Designing an antibody Fv against a Shimia DUF306 protein

Our target is a DUF306 domain-containing protein from Shimia: MKAAITACALICATASASAAQSLIGTWTCARDTVQSTALSNVTFDANGRLNALVNITFLGVDQKVFAQARYRSDYVFEAGTLSDTPVGASINAFTIDGEDARKSDHAERLRMSLLDGAAGAAKVQFTSENYMLITPGGDPINCVRMK

We start from this Fv, with its heavy chain (HC) and light chain (LC) each numbered sequentially: VH: QVQLQQSDAELVKPGASVKISCKASGYTFTDYEMHWAKQKPEQGLEWIGYILLFDGVTKYNEKFKGKATLTADKSSSTAYMQLNSLTSEDSAVYFCKRGVRDHWGQGTTLTVSS VL: DIQMTQSPASLSVSVGETVTITCRASENIGRFLAWYQQKQGKSPQLLVYAASNLKDGVPSRFSGSGSGTQYSLKINSLQSEDFGSYYCQHFYGLPFTFGGGTRLEIK

Here is the predicted structure of the unmutated complex.
Amino acid sequence: MKAAITACALICATASASAAQSLIGTWTCARDTVQSTALSNVTFDANGRLNALVNITFLGVDQKVFAQARYRSDYVFEAGTLSDTPVGASINAFTIDGEDARKSDHAERLRMSLLDGAAGAAKVQFTSENYMLITPGGDPINCVRMK
Amino acid sequence: QVQLQQSDAELVKPGASVKISCKASGYTFTDYEMHWAKQKPEQGLEWIGYILLFDGVTKYNEKFKGKATLTADKSSSTAYMQLNSLTSEDSAVYFCKRGVRDHWGQGTTLTVSS
Amino acid sequence: DIQMTQSPASLSVSVGETVTITCRASENIGRFLAWYQQKQGKSPQLLVYAASNLKDGVPSRFSGSGSGTQYSLKINSLQSEDFGSYYCQHFYGLPFTFGGGTRLEIK
């Protein structure tokens, strides 16, 4: 009887130790794709809220297109898997060849893509307490913890 | 639990104004956006506009500019839509909706009758 | 404005049958499309977002498909609680136009 209780406690302790690394805090993240380069400041709150300020340079188009967006979601991080559900988004800046285009359909489409995107699961790998790699269903996101 | 409670049905005369409310509970009101839609009896839905509650930005369907005004009171977690210069064409059920992906209010019936 | 042409306008079918409702956009709207169900006297309820993603809690007999200008909502093995009206809506640009609706009646 006492041996069974001891074995259960040991198994639980080892599982807890493997989950010590934390997303919580603010990170600078970068993602490069064939269509865009994104640089963001991402904050994961203890209450399960993600806040991001994202700067996007679009590639592969004849015009120079830049955007800055704010993004909010509810996130869940379990067993090394990160997922989120969009809550809100706004477009702070949207320029086409240096001209303000925040009122354009392109800007609204970007905002909607942040909100209507499939809630996806991404794998998170911590290579140190200050560095993580987020692997969604596409190009990876490299994040460094901000001080 | 997320809930959007709209104000009661209204019976008003042509030329009047009405202010329909949408009280939110069960979530952080200012983190989301609020959309409004119109549905006339036995007809489809029309999108009126939205208000981004975190910064107050509004966008309108051009059809409803001058007709509808979207506001919110953060302290009471309530969104409002004011409709002006009412005619019989404004008789409809009006819905509020949180965000793009979910929750609708129960609807508010507006009847404009002389 | 982007026009959304929904068909059929009404449909009478029996429980257990498979139903397909279509929505055609006047221009390419990509994946920026949602489907809603509205029961008589009730508010609309989201079924599908981003053209093909089923909202959590919606029965798996519902599915959305399509891209570009052609979109479909399919209901396999229709149940008695599935009758009502169905609407598509795009989110490609302002205004966010709805389809004209499809009234689904049980035969």

Every structure and outcome here is a model's prediction, and none comes from an experiment.

We begin with HC L52N, and predicted binding is stronger. In CDR-H2, the leucine rests against target Arg111, whereas the asparagine hydrogen bonds to Ser90 and the backbone of Ala89 on a target strand. Nearby, HC Asp55 also gains a bond to Ser90. A small polar side chain seems to suit this strand, and the variant becomes our running best.

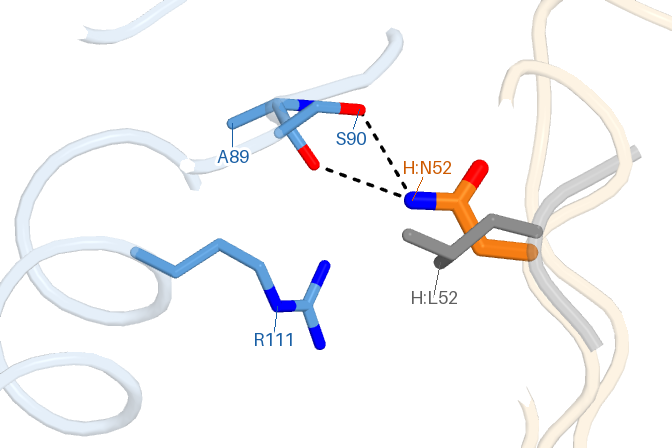
HC L52N beside target Ala89, Ser90 and Arg111, with the old side chain gray, the new one orange and the target's residues blue. Each close-up shows one of several predicted models, with close polar atoms joined by dashes; only those that persist from model to model count as bonds in the text.

Next, HC Y50R with LC L33V is predicted to diminish binding sharply. HC Tyr50 lies against target Glu108 and Arg111 and hydrogen bonds to both. Arginine forms a salt bridge with Glu108 but brings its positive charge close to Arg111. LC position 33 only grazes target Asp116 either way, so repulsion is a plausible cause, though the pair does not isolate it.

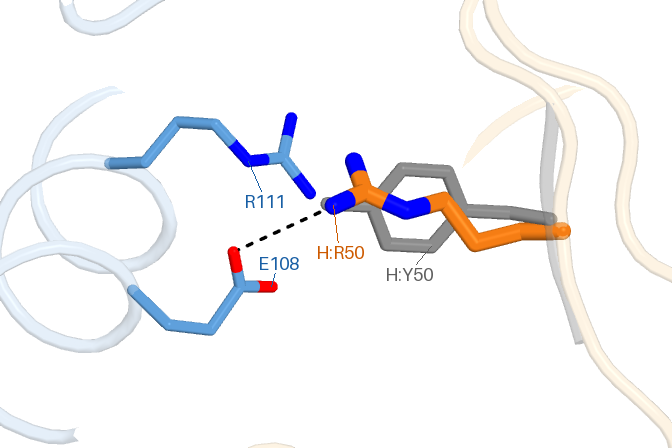
HC Y50R with target Glu108 and Arg111.

The variant carrying HC D31L and LC R31K is expected to be a weaker binder. In CDR-H1, Asp31 forms a salt bridge with target Arg49, and its backbone bonds to Arg72. Leucine offers only packing, against Arg72 and Val87, and the CDR-H2 bonds to target Ser90 also disappear. The LC substitution gives up just a faint touch on target Ala118, so the lost polar contacts probably matter more.

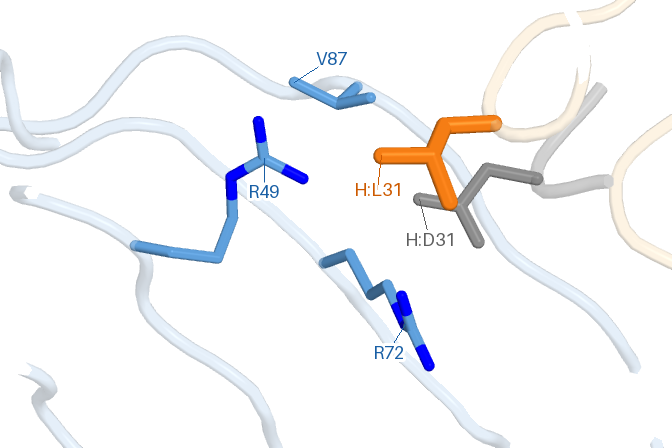
HC D31L among target Arg49, Arg72 and Val87.

With HC Y50A and LC Y49R, predicted binding is much weaker. Alanine removes the ring and hydroxyl that engage target Glu108 and Arg111, while arginine replaces a framework tyrosine that brushes target Asp116 and Ala119. The variant cannot be placed reliably on the target, so we can only suspect the loss of HC Tyr50.

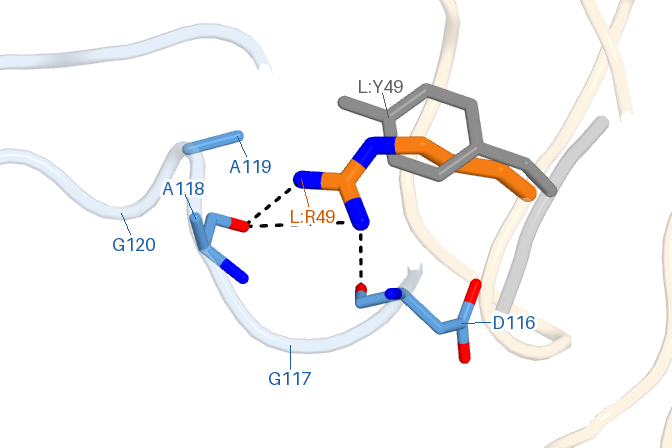
LC Y49R beside the target stretch from Asp116 to Gly120.

On its own, HC R101N in CDR-H3 is predicted to be harmful. The arginine leans on target Pro86 and hydrogen bonds to the backbone of Leu115 and Gly117. Asparagine keeps no lasting contact with the target, presumably because it is too short to span the gap.

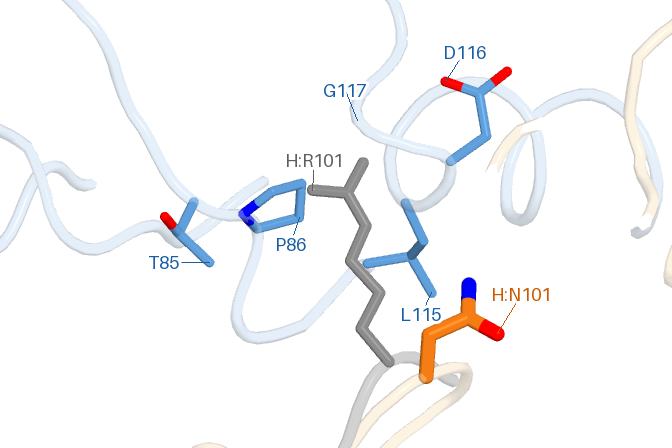
HC R101N near target Pro86, Leu115 and Gly117.

Now take HC D55Y/V100E, which is expected to be a far weaker binder. In the running best, HC Asp55 bonds to target Ser90, and HC Val100 sits against target Met112 and Leu115. No dependable arrangement emerges for the variant. A charge beside those hydrophobic residues could be costly, as could a bulky ring beside the serine.

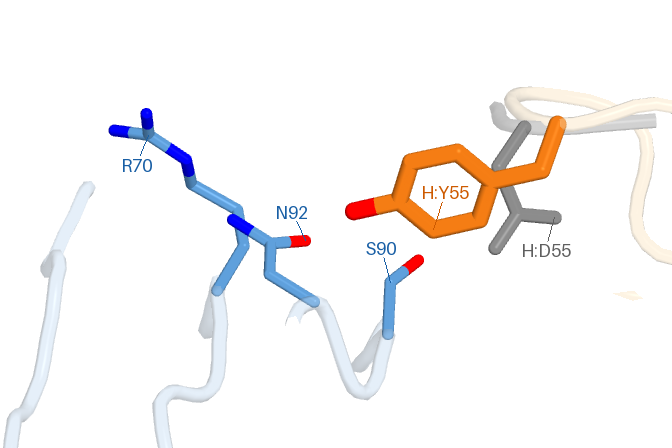
HC D55Y, overlaid on the earlier design's pose, with target Arg70, Ser90 and Asn92.

Combining HC E33D with LC G93Y is predicted to boost binding. The shorter HC acid keeps the salt bridge to target Arg111. In CDR-L3, where glycine makes no persistent contact, tyrosine lies against Asp105 and Arg109 of the target helix and hydrogen bonds to His106. That added surface is an attractive explanation, although either substitution may contribute. We carry both forward.

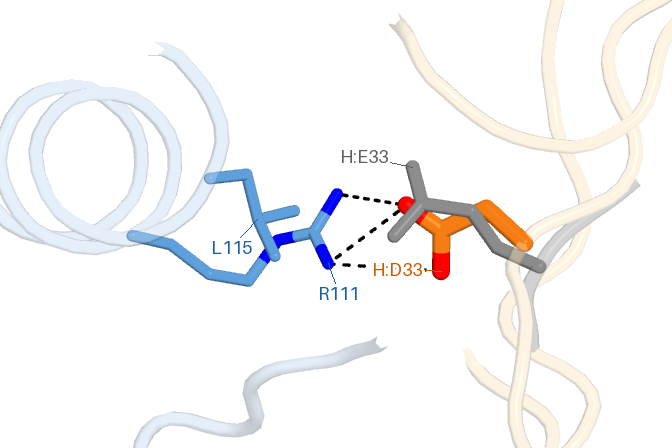
HC E33D with target Arg111 and Leu115.

Against this new running best, HC F54Q with LC L94T gives weaker predicted binding. HC Phe54 lies against target Arg70 and Arg72; glutamine hydrogen bonds to Arg72 but leaves Arg70. The LC threonine loses the leucine's contact with target Glu108. Elsewhere, HC Asp31 loses a salt bridge to Arg72, and HC Asp55 its bond to Ser90. The new bond apparently cannot repay these losses.

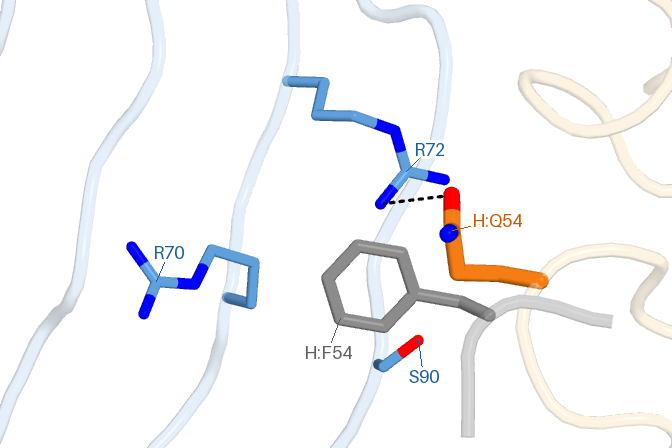
HC F54Q beside target Arg70, Arg72 and Ser90.

HC D55N together with LC F32K is predicted to be very harmful. The first removes the charge from a partner of target Ser90. The second replaces a CDR-L1 ring that rests on target Arg109, Ser113 and Asp116. Losing that ring may matter, but the modelled complex is too uncertain to tell us.

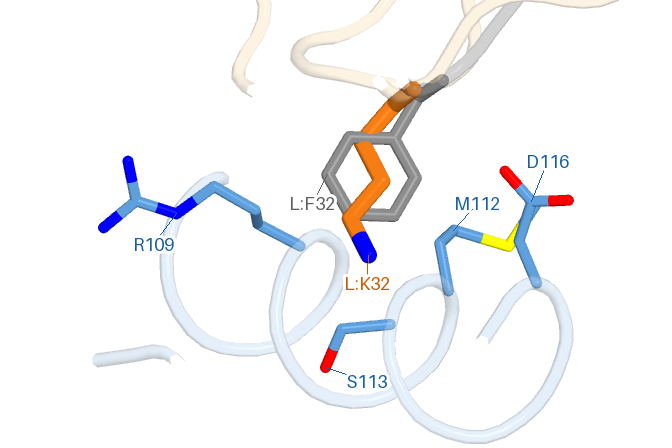
LC F32K with target Arg109, Met112, Ser113 and Asp116.

For HC N52D with LC F91Y, predicted binding is again much weaker, and there is no trustworthy placement. Aspartate lacks the hydrogen bond donor that HC Asn52 can offer the backbone of target Ala89. Tyrosine adds a hydroxyl where LC Phe91 meets target Met112 and Asp116. Either small change could be responsible.

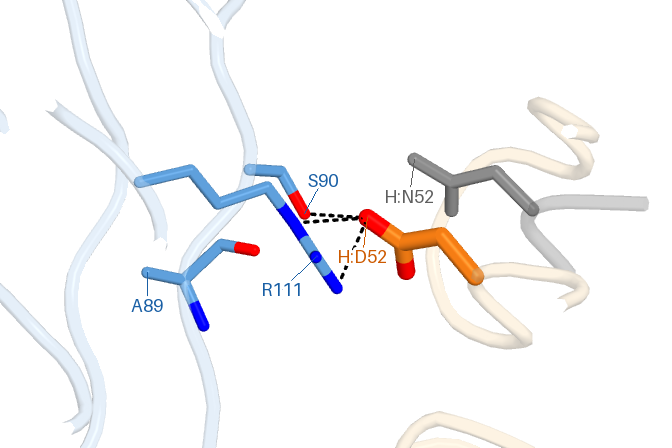
HC N52D near target Ala89, Ser90 and Arg111.

Pairing HC N52W with LC N53I is predicted to diminish binding greatly. Tryptophan puts a large ring where asparagine bonds to the target strand, and isoleucine alters a CDR-L2 contact with target Ala118 and Ala119. Crowding at the strand is a reasonable guess, but we have no reliable structure to check it against.

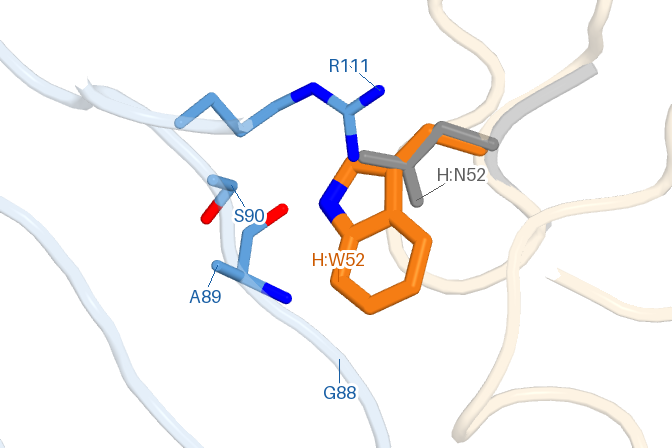
HC N52W with target Gly88, Ala89, Ser90 and Arg111.

The single substitution HC F54W is predicted to be harmless, leaving binding about the same. Tryptophan keeps target Arg70 and Arg72 and spreads onto Tyr71 and Gly88 through Ser90. Meanwhile, HC Asn52 loses its bond to Ser90, and the HC Asp31 backbone its bond to Arg72. Gains and losses may cancel, and the running best keeps phenylalanine.

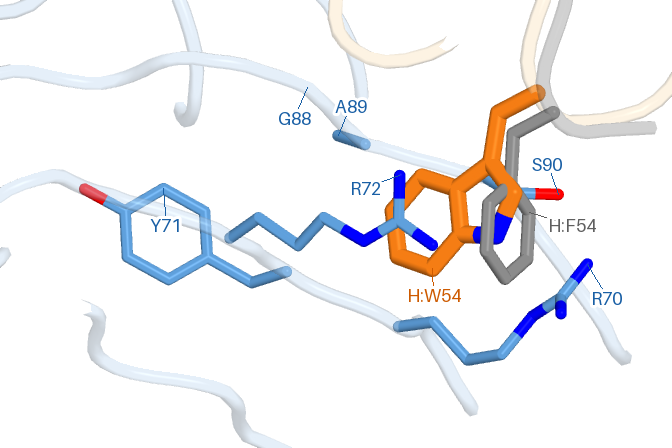
HC F54W beside target Arg70 to Arg72 and Gly88 to Ser90.

HC D55E is expected to make a weaker binder. Glutamate still touches target Ser90 but no longer hydrogen bonds to it, and HC Asn52 loses its bonds to Ala89 and Ser90. The salt bridge from HC Asp31 to target Arg72 goes too. The charge is unchanged, so the extra length seems to unsettle this polar network.

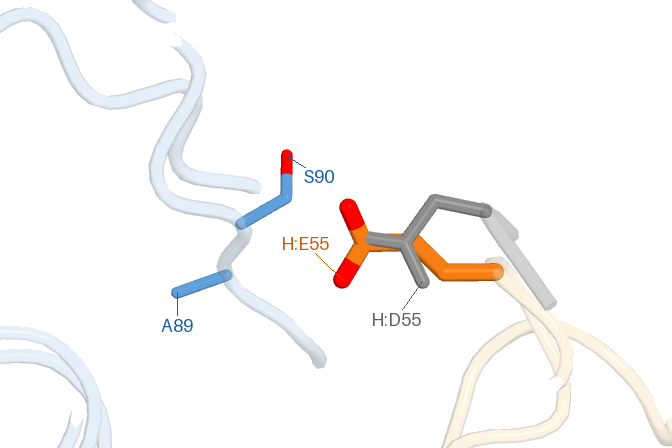
HC D55E with target Ala89 and Ser90.

With HC R101E and LC F32R, predicted binding is far weaker. The HC glutamate only skims target Thr85 and Pro86, losing the arginine's bond to the Gly117 backbone. The LC arginine gains a salt bridge to target Asp116 but gives up the ring's packing against Arg109. HC Val100 and LC Phe91 also lose contact with Asp116. A new salt bridge, it appears, need not make up for the contacts lost around it.

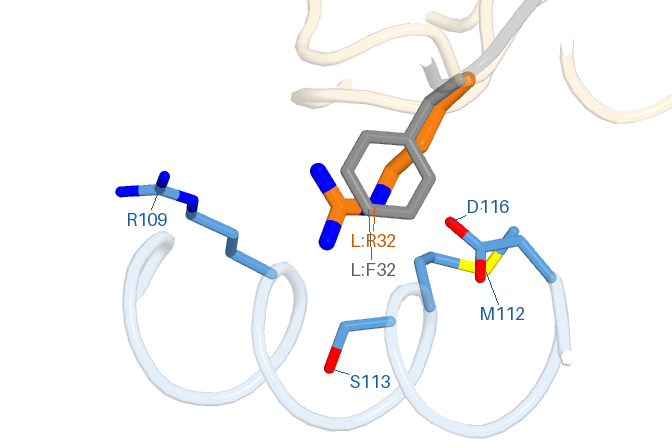
LC F32R among target Arg109, Met112, Ser113 and Asp116.

LC F32Y/F91R is predicted to be helpful. Tyrosine preserves the ring's contacts with target Arg109, Ser113 and Asp116. In CDR-L3, Arg91 keeps the backbone bond to target Arg109 and the packing against Met112 and Asp116, and adds a salt bridge to Asp116. Gaining a charge pair while retaining the packing may explain the result, though neither substitution is tried alone. HC Asp31 loses its bridge to Arg72 and HC Arg101 its bond to Gly117, yet this becomes the running best.

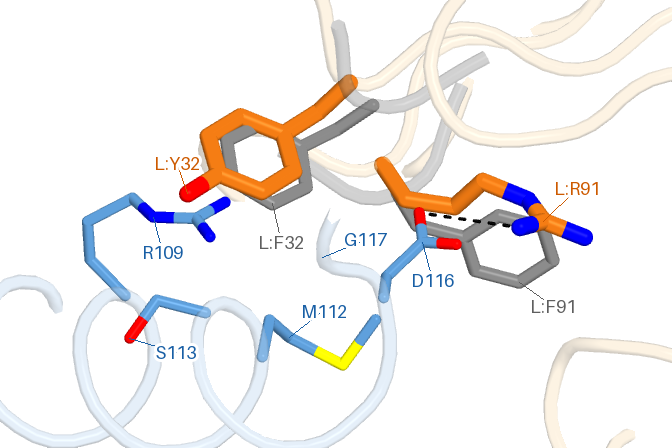
LC F32Y/F91R with target Arg109, Met112, Ser113, Asp116 and Gly117.

HC D31N with LC R91Q is expected to be a much weaker binder. Neutral amides replace the charged partners of target Arg49 and Asp116, and the complex can no longer be modelled with confidence. This suggests that the salt bridges matter, without telling us which matters more.

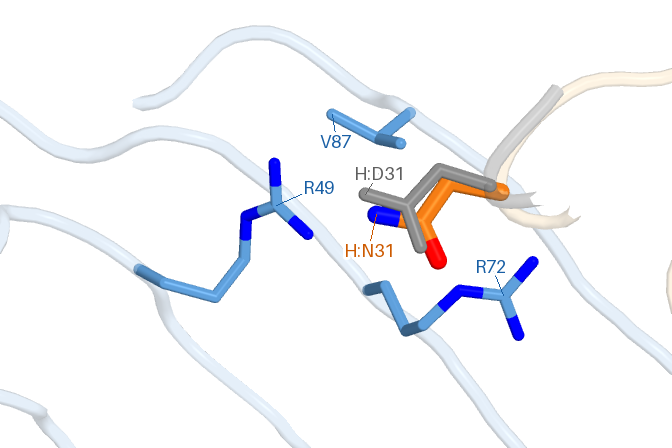
HC D31N, overlaid on the earlier design's pose, with target Arg49, Arg72 and Val87.

Our best design overall therefore carries HC E33D/L52N and LC F32Y/F91R/G93Y. Its interface is modelled with confidence, and its predicted binding is far stronger than at the start. Here is its sequence: VH: QVQLQQSDAELVKPGASVKISCKASGYTFTDYDMHWAKQKPEQGLEWIGYINLFDGVTKYNEKFKGKATLTADKSSSTAYMQLNSLTSEDSAVYFCKRGVRDHWGQGTTLTVSS VL: DIQMTQSPASLSVSVGETVTITCRASENIGRYLAWYQQKQGKSPQLLVYAASNLKDGVPSRFSGSGSGTQYSLKINSLQSEDFGSYYCQHRYYLPFTFGGGTRLEIK

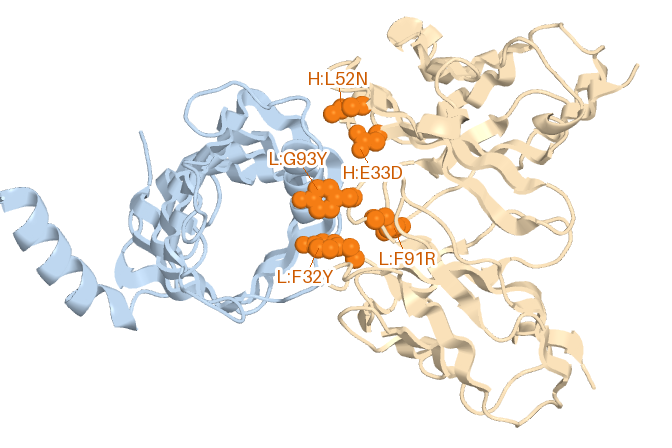
The whole final complex, with the target pale blue, the binder pale orange and the side chains that differ from the start as orange spheres.

So what does this target want? Along its strands, the predictions favor an aspartate at HC 31 facing Arg49, an aromatic ring at HC 54 against Arg70 and Arg72, and the short polar HC Asn52 and Asp55 near Ala89 and Ser90. A long arginine at HC 101 reaches target Pro86.

Along the target's helix and the loop after it, they favor an acid at HC 33 for Arg111, tyrosine at HC 50 for Glu108 and Arg111, and hydrophobic contact from HC Val100 on Met112 and Leu115. On the LC side, they favor rings at 32 and 93 against Arg109, leucine at 94 against Glu108, and arginine at 91 for Asp116. Many of these preferences rest on paired substitutions.

The predictions argue against a positive charge beside target Arg111, extra length at HC 55, an acid or a bulky group at HC 52, and trading away aromatic packing for a new polar contact.